Designing an antibody Fv against the mRNA interferase RelE/StbE

An arginine on a charged helix of the target reaches in between the antibody's heavy and light chains. The target is the mRNA interferase RelE/StbE from Chromatiaceae. All structures here are modeled, and every effect on binding is an estimate that no experiment has tested.

The target sequence: MAHYQLKLHKDAAKFLRSLPARMRDRVRDKLDMLMDNPHDMQRLDVKPMVGENGLWRLRVGSIRLIYEVQEHYLVIYVVTAGNRGDVYKKRG

The starting design: VH: EVKLQESGGGLVQPGGSMKLSCVASGFTFSNAWMSWVRQSPEKGLEWVAEIQNKRNNYATHYAESVKGKFIISRDDSKSRLYLQMNSLRAEDTGIYYCVLNGKGPEEPSYWGQGTSVTVSS VL: DIQLTQSPAFMAASPGEKVTITCSVSSSVSTDLLHWYQQKSETSPKPWIYGASNLVSGVPVRFSGSGSGTSYSLTISSMEAEDAATYYCQQLQSYPLTFGGGTKLEIK

In silico complex, binder last:
């Protein structure tokens, strides 16, 4: 399997830094699994987002990470991260 | 099917040492975060220590009451969790459980049957 | 440290009665990381409810869990004799991973 590089939008990174340390470590553990296979529906709670241009959602408990997979660059780009209701709000 | 089996408990004198072991099966042990929890009539359930998986550099955390005298460790090749207990005192008496910690809402925590530790002269 | 206070410490209920056990948490905890255990005499605690509201496989549907933030509850819609046990809550958000003091539930 290809190994992807992980990149985060600065707002997603800020959200993850705000988590309690143990929860942040849990999210990191899941992101490492995502980097092995960004579409691994057997090991990860991931789904494509309906009506969203190639965006996917990773769920870690109440935390949602919205990402896209840039196959040409082998990059997973996390567009936004937040709690359940907050992740669907866009800044701007 | 998650199975956890503790061993190594028994009677020990104050100041003594003891090493507990837990054999795990029914899940991918190397991905798991593992804890020890003890239970006594006086203190109820008390979390003792946790060791995270290899991806998290086997990071360890301890309850303040055991910090500096207990050492949690694991051997992923054998699917075993360990607890080295040193400088034991009467207050360390209890039933010690091996615990597979859930990582989120879809992963409940599972417990072994426990091993009894008695610190008495 | 996050302290969990269970209420009541002891409760007796008649068959068919609705039972509610509470777990008050000294600072906000994610629902994902609040678990309940059932322990019967001389056995180890069994996972019962995880992530505040998800029943472990094999747990009767008369059990439910709810809550968020600092207040959580376990409810039995209709008490049965086999439900007599001690129930514990635990938070797994922050070290130390603390437990409540337990609620001993007896059948009348």
């Amino acid at each position: 399997m290809a190994h992807y590089q992980l990149k985060l939008h600065k707002d997603a990174a800020k959200f993850l830094r705000s988590l309690p340390a143990r929860m942040r470590d849990r999210v990191r553990d899941k992101l490492d699994m995502l980097m092995d296979n960004p579409h691994d529906m057997q090991r990860l709670d991931v789904k494509p987002m309906v009506g969203e241009n190639g965006l996917w959602r990773l769920r870690v408990g109440s935390i949602r990470l919205i990402y896209e997979v840039q196959e040409h660059y082998l990059v997973i780009y996390v567009v936004t991260a937040g709690n359940r209701g907050d992740v669907y709000k866009k800044r701007g | 099917e998650v199975k956890l089996q503790e061993s190594g408990g028994g009677l020990v004198q104050p100041g003594g040492s003891m090493k507990l072991s837990c054999v795990a099966s029914g899940f991918t042990f190397s991905n798991a975060w593992m804890s020890w929890v003890r239970q006594s009539p006086e203190k109820g359930l008390e979390w003792v220590a946790e060791i995270q998986n290899k991806r998290n550099n086997y990071a360890t955390h301890y309850a303040e009451s055991v910090k500096g005298k207990f050492i949690i460790s694991r051997d992923d090749s054998k699917s075993r969790l360990y607890l080295q207990m040193n400088s034991l005192r009467a207050e360390d008496t209890g039933i010690y459980y091996c615990v597979l910690n859930g990582k989120g809402p879809e992963e409940p925590s599972y417990w072994g049957q426990g091993t009894s530790v008695t610190v008495s002269s | 440290d996050i302290q969990l206070t269970q209420s009541p410490a002891f409760m007796a209920a008649s068959p068919g009665e609705k039972v509610t056990i509470t777990c008050s948490v000294s600072s906000s905890v994610s629902t994902d990381l609040l678990h309940w255990y059932q322990q019967k005499s001389e056995t180890s605690p069994k996972p019962w409810i995880y992530g505040a509201s998800n029943l472990v496989s094999g747990v009767p549907v008369r059990f439910s869990g709810s809550g968020s933030g600092t207040s959580y509850s376990l409810t039995i819609s209709s008490m049965e004799a086999e439900d007599a046990a001690t129930y514990y809550c635990q938070q797994l958000q922050s070290y130390p991973l603390t437990f409540g003091g337990g609620t001993k539930l007896e059948i009348k």

Numbering is sequential along each chain; H: and L: mark the antibody's heavy and light chains, and unprefixed residues are the target's. Our arginine, Arg22, forms a salt bridge with H:Glu50, hydrogen-bonds to L:Tyr95 and the backbone of L:Leu92, and lies against H:Trp33 and L:Leu97. The site continues along the helix through Asp25, Arg26 and Asp29, and takes in a loop at Gly61 and Ser62.

1. Does L:L92Q hurt or help predicted binding? The leucine, in CDR-L3, hydrogen-bonds to Arg22 through its backbone. The mutation helps, by prediction, and this variant becomes the current lead. Glutamine keeps the same backbone bond, so the contacts leave the gain unexplained, though a polar side chain may suit these charged surroundings.

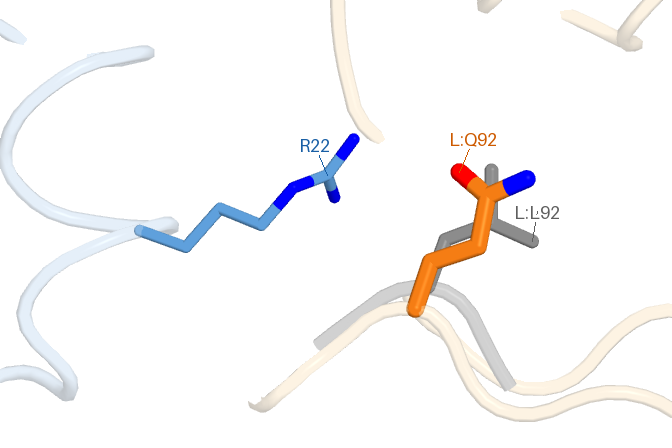
L:L92Q beside Arg22, with the old side chain gray, the new one orange and target residues blue. In every panel, a dashed line is a polar contact in that particular model; some don't hold up in repeat predictions, and the text doesn't count them.

2. Does H:N57S retain, exceed or fall short of the current lead's modeled binding? This CDR-H2 asparagine has no lasting contact with the target. The variant is predicted to retain it, and the lead stands. Serine makes no contact either, which probably explains the indifference.

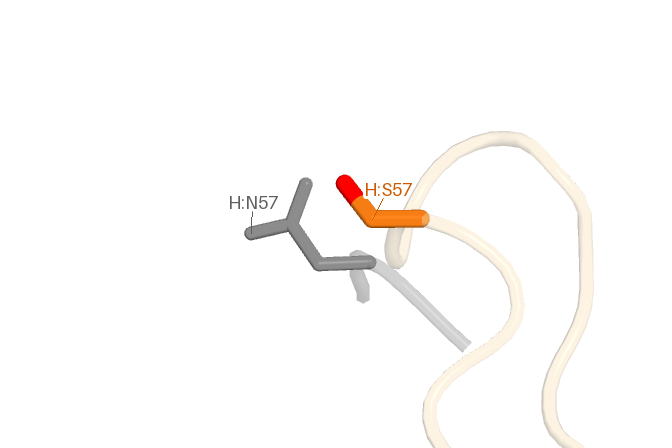
H:N57S, with no target residue near enough to draw.

3. With H:E50S, H:R55F and H:G102T, would the binder be expected to hold on more firmly? H:Glu50 pairs with Arg22; H:Arg55 lies against Asp32 and pairs with Asp36, close to the like charge of Arg43; the H:Gly102 backbone bonds to Arg26. No, less firmly, the prediction says. The antibody adopts a different pose, with phenylalanine against His39 and Trp56, threonine grazing Met41 and serine out of contact. Losing the charge pairs may have unseated it, but we cannot blame any one mutation.

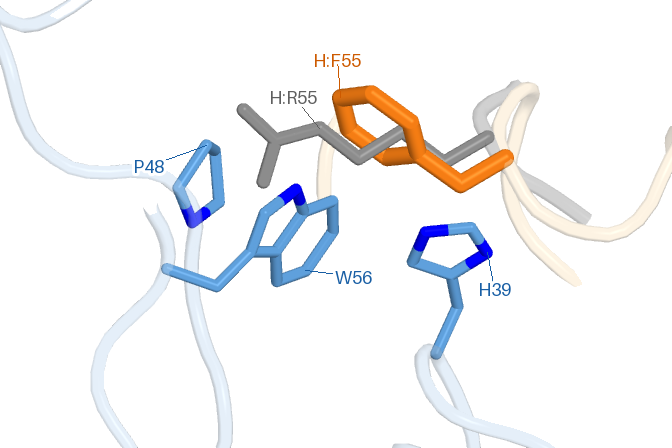
H:R55F near His39, Pro48 and Trp56, with the old binder laid onto the variant's pose.

4. Would a variant with H:W33Y, H:G102D and L:Q93Y have weaker or stronger predicted binding? The tryptophan covers Arg22, Asp25 and Arg26 and bonds to Asp29, the glycine bonds to Arg26, and the glutamine rests on Pro20. Probably neither: predicted binding is roughly equal, and the lead stays. H:Tyr33 covers only Arg26, H:Asp102 has no stable contact, and L:Tyr95 loses its bond to Arg22. However, L:Tyr93 spans Pro20 and Met23, while H:Gln52 bonds to Asp25 and L:Ser30 to Ser62, so gains may offset losses.

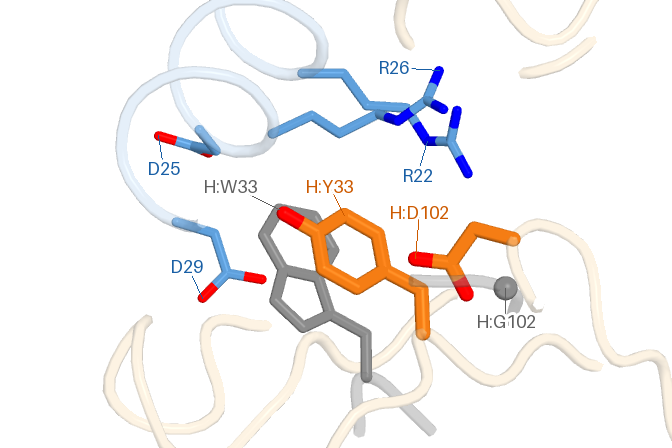
H:W33Y and H:G102D with Arg22, Asp25, Arg26 and Asp29.

5. Do H:P105D, L:L33P and L:L97R help or hurt? The proline, in CDR-H3, sits on Met23 and Val60, L:Leu33 on Met23, and L:Leu97 on Arg22. They hurt predicted binding badly, and no reliable pose emerges. We have no new contacts to inspect, but an arginine beside Arg22 could repel it, and a proline could distort CDR-L1.

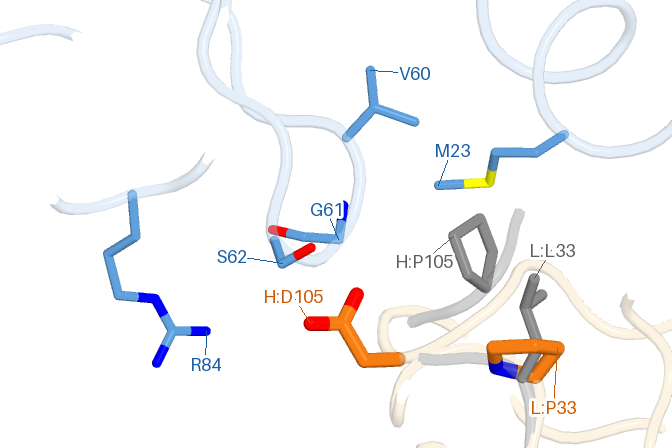
H:P105D and L:L33P laid onto the lead's pose, near Met23, Val60, Gly61 and Ser62.

6. Does a variant with H:N56S, H:G102M and L:L97E match, exceed or fall short of the current lead? The old residues bond to Asp29, bond to Arg26 and pack against Arg22, respectively. Its predicted binding falls short. Glutamate does form a salt bridge with Arg22, but serine and methionine find no partner, H:Trp33 leaves Arg22 and H:Pro105 leaves Val60. The added charge pair apparently cannot repay the lost packing and hydrogen bonds.

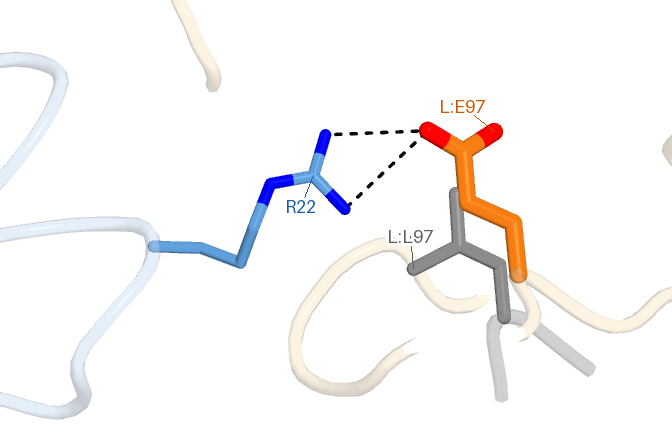
L:L97E beside Arg22.

7. Would H:W33E, H:R55I and L:Y95F be expected to tighten the grip? The tryptophan lies across the helix, the arginine meets Asp32 and Asp36, and the tyrosine both packs against Arg22 and bonds to it. No, the modeled grip is looser. Glutamate pairs with Arg22, but isoleucine loses contact and phenylalanine only brushes Arg22. H:Lys103 gains packing on Arg26, while H:Asn53 lets go of Asp29 and H:Pro105 of Val60. A salt bridge may be a poor substitute for a broad aromatic face, though the other mutations could also contribute.

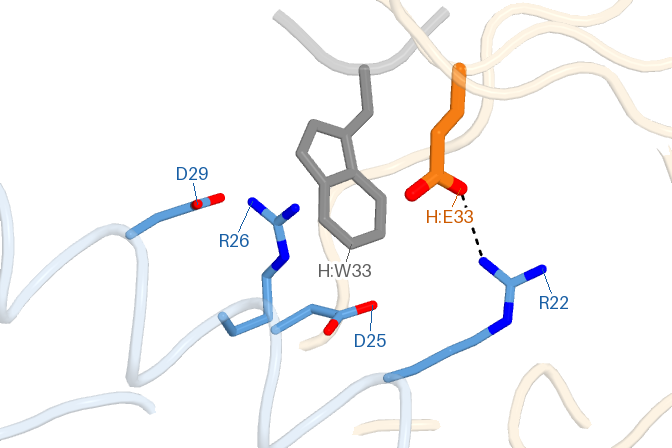
H:W33E with Arg22, Asp25, Arg26 and Asp29.

8. Is computed binding weaker or stronger with H:E50Q, H:R55I and H:P105I? These positions supply salt bridges to Arg22 and Asp36 and packing on Met23 and Val60. Much weaker, most likely, as the model settles on no convincing pose. Glutamine resembles glutamate in shape but lacks its charge, and isoleucine cannot pair with an aspartate. The missing charges are plausible culprits, although the proline mutation is not cleared.

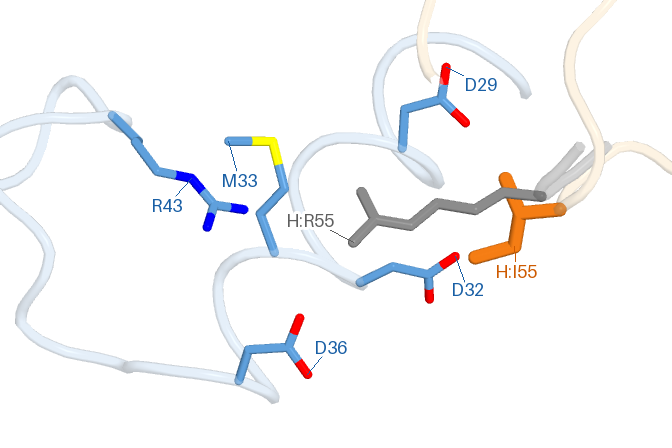
H:R55I laid onto the lead's pose, near Asp29, Asp32, Asp36 and Arg43.

9. Do H:N57S, H:K103R and H:P105E hurt or help? The asparagine is out of contact, the lysine backbone bonds to Arg26, and the proline rests on Met23 and Val60. They help predicted binding, and all three pass into the current lead. Serine remains out of contact, arginine grazes Lys30 and glutamate grazes Gly61. Elsewhere, H:Gln52 engages Asp25 and H:Arg55 switches from Asp36 to Asp29, while the bonds from H:Gly102 to Arg26 and L:Tyr95 to Arg22 disappear. The gain may come from CDR-H2 settling onto the helix; H:N57S alone made little difference.

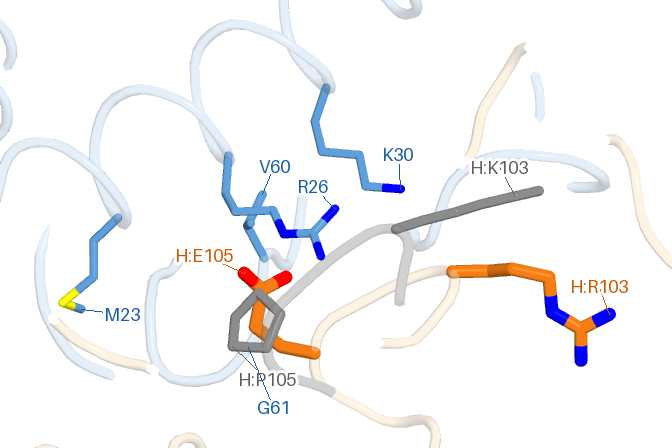
H:P105E and H:K103R with Met23, Arg26, Lys30, Val60 and Gly61.

10. With H:N53Q, H:E106R and L:S30A, is the current lead's modeled binding retained, exceeded or missed? H:Asn53 bonds to Asp29, H:Glu106 sits near the like charge of Asp45, and L:Ser30 bonds to Ser62. It is missed by a wide margin in the prediction. The pose shifts, and arginine merely skims Arg43, Leu44 and Asp45. Glutamine and alanine lose their partners, H:Trp33 leaves Arg26 and H:Gln52 leaves Asp25. Reversing the charge yields no salt bridge, and the lost hydrogen bonds may have been helping to position the antibody.

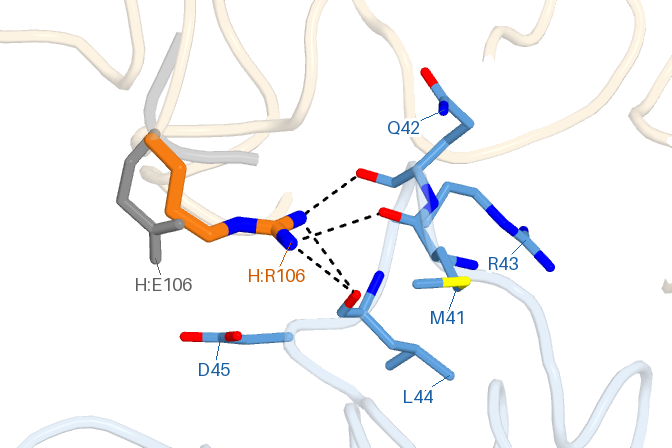
H:E106R near Arg43, Leu44 and Asp45, with the old binder laid onto the variant's pose.

11. Would the binder be expected to hold more firmly with H:R103K, H:E105S and L:Q93N? The heavy-chain residues graze Lys30 and Gly61, and the glutamine now lies on Pro20 and Met23. Yes, it is predicted to, and this variant becomes the current lead. The restored lysine brushes Arg26, serine has no lasting contact, and asparagine lightly meets Pro20, Arg22 and Met23. L:Leu33 gains packing on Arg26, and H:Arg55 is no longer near Arg43. Smaller side chains may allow a closer fit, but the credit belongs to the set.

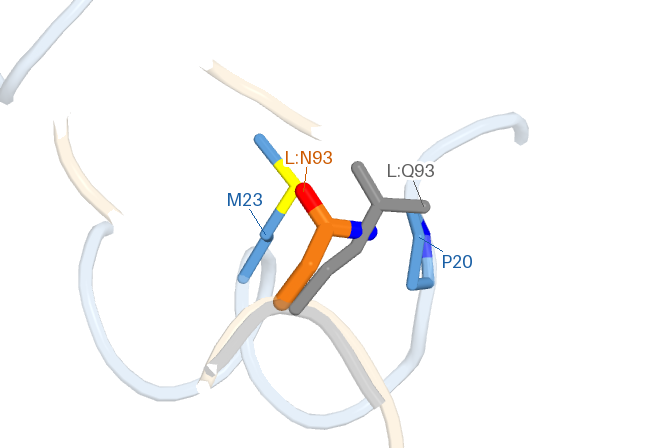
L:Q93N with Pro20 and Met23.

12. Would H:G104S, L:L33G and L:L97V make computed binding weaker or stronger? The glycine just reaches Arg26, L:Leu33 lies on Met23 and Arg26, and L:Leu97 on Arg22. Far weaker, by prediction. Serine and valine keep the old contacts, but L:Gly33 has none. H:Arg55 returns from Asp29 to Asp36, H:Asn56 loses the Asp25 backbone, H:Glu106 approaches Asp45 and L:Asp32 bonds to the Ser62 backbone. Stripping the hydrophobic cover from Met23 and Arg26 is a likely contributor.

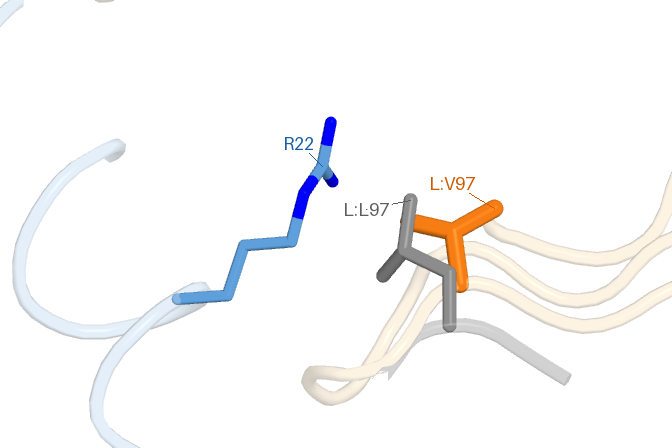
L:L97V beside Arg22, in the triple variant.

13. Does L:L97V alone help or hurt? The leucine, again, packs against Arg22. The mutation hurts predicted binding, though less than the triple mutation did. The shorter valine scarcely reaches Arg22, and the pose shifts. H:Trp33 trades Arg26 for Ala21, H:Gln52 loses Asp25, and H:Arg55 pairs with Asp25 near the like charge of Arg28. Leucine's length probably helps seat Arg22, and with it the whole helix.

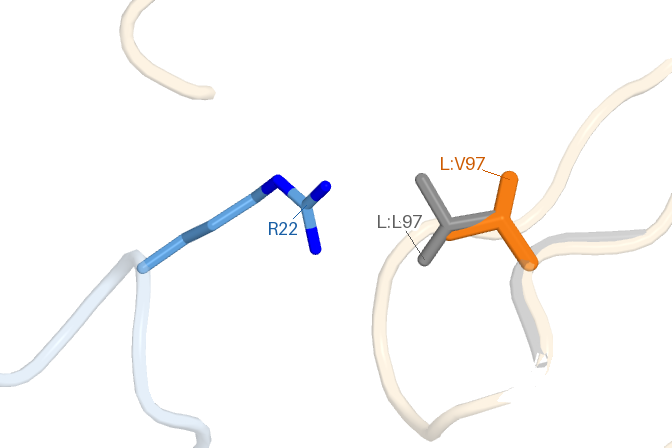
L:L97V beside Arg22, with the old binder laid onto the variant's pose.

14. Does a variant with H:R55Q, L:D32F and L:N93G retain, exceed or fall short of the current lead's modeled binding? H:Arg55 pairs with Asp29 and lies on Met33, L:Asp32 pairs with Arg26 and lies on Gly61, and L:Asn93 makes only glancing contacts. It falls far short in the prediction, with no dependable pose. Removing a salt bridge from each chain is a reasonable explanation, though the mutations are not tested separately.

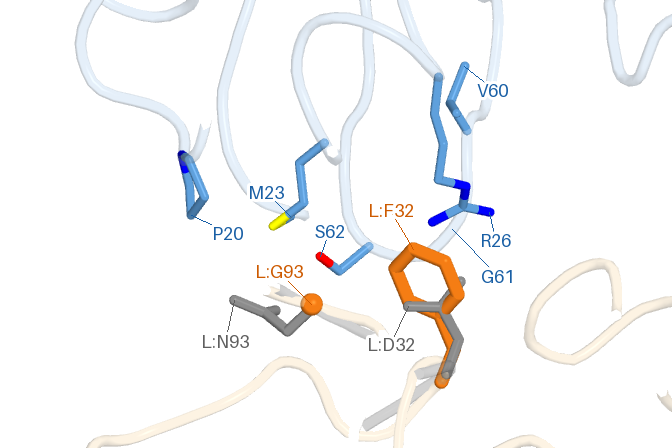
L:D32F and L:N93G laid onto the lead's pose, near Pro20, Met23, Arg26 and Gly61.

15. Would L:N93M be expected to give a firmer hold? The asparagine lightly touches Pro20, Arg22 and Met23. No, the predicted hold is about as firm as before, and the lead stays. Methionine packs against Pro20 and Met23, as suits a nonpolar patch, but L:Leu33 loses Arg26. The two changes may cancel.

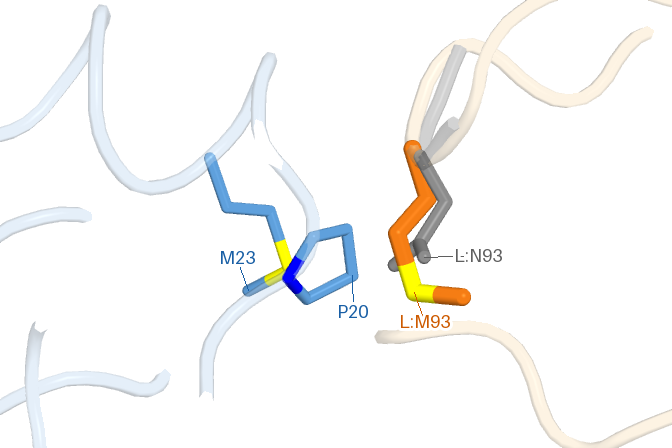
L:N93M with Pro20 and Met23.

The best design is therefore variant 11, which differs from the start by H:N57S, H:P105S, L:L92Q and L:Q93N. It has a confidently modeled interface and far better predicted binding than the starting design.

Its sequence: VH: EVKLQESGGGLVQPGGSMKLSCVASGFTFSNAWMSWVRQSPEKGLEWVAEIQNKRNSYATHYAESVKGKFIISRDDSKSRLYLQMNSLRAEDTGIYYCVLNGKGSEEPSYWGQGTSVTVSS VL: DIQLTQSPAFMAASPGEKVTITCSVSSSVSTDLLHWYQQKSETSPKPWIYGASNLVSGVPVRFSGSGSGTSYSLTISSMEAEDAATYYCQQQNSYPLTFGGGTKLEIK

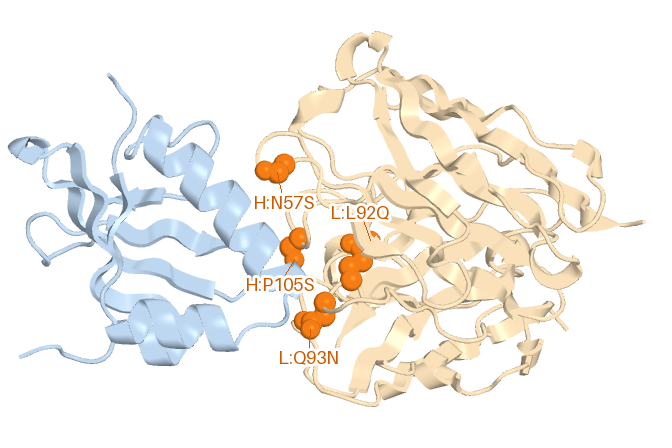
The final complex, with the target pale blue, the binder pale orange and the side chains that differ from the start as orange spheres.

So what does this target want? The predictions favor enclosing Arg22 with an acid at H:50, aromatic rings at H:33 and L:95, and a full-length leucine at L:97. Glutamine is preferred to leucine at L:92, whose backbone bonds to the same arginine. Along the helix, they favor complementary charges: H:Arg55 for Asp29, L:Asp32 for Arg26 and H:Glu106 for Lys30. H:Gln52, H:Asn53 and H:Asn56 add hydrogen bonds around Asp25 and Asp29, L:Ser30 holds Ser62, and L:Leu33 covers Met23 and Arg26. H:57, H:105 and L:93 each accept more than one kind of side chain.

The predictions argue against shortening L:Leu97, removing the charges at H:50, H:55 or L:32, stripping L:Leu33, or trading packing around Arg22 for another salt bridge. Only the first of these cautions rests on a single mutation; the others are inferred from mutations made together.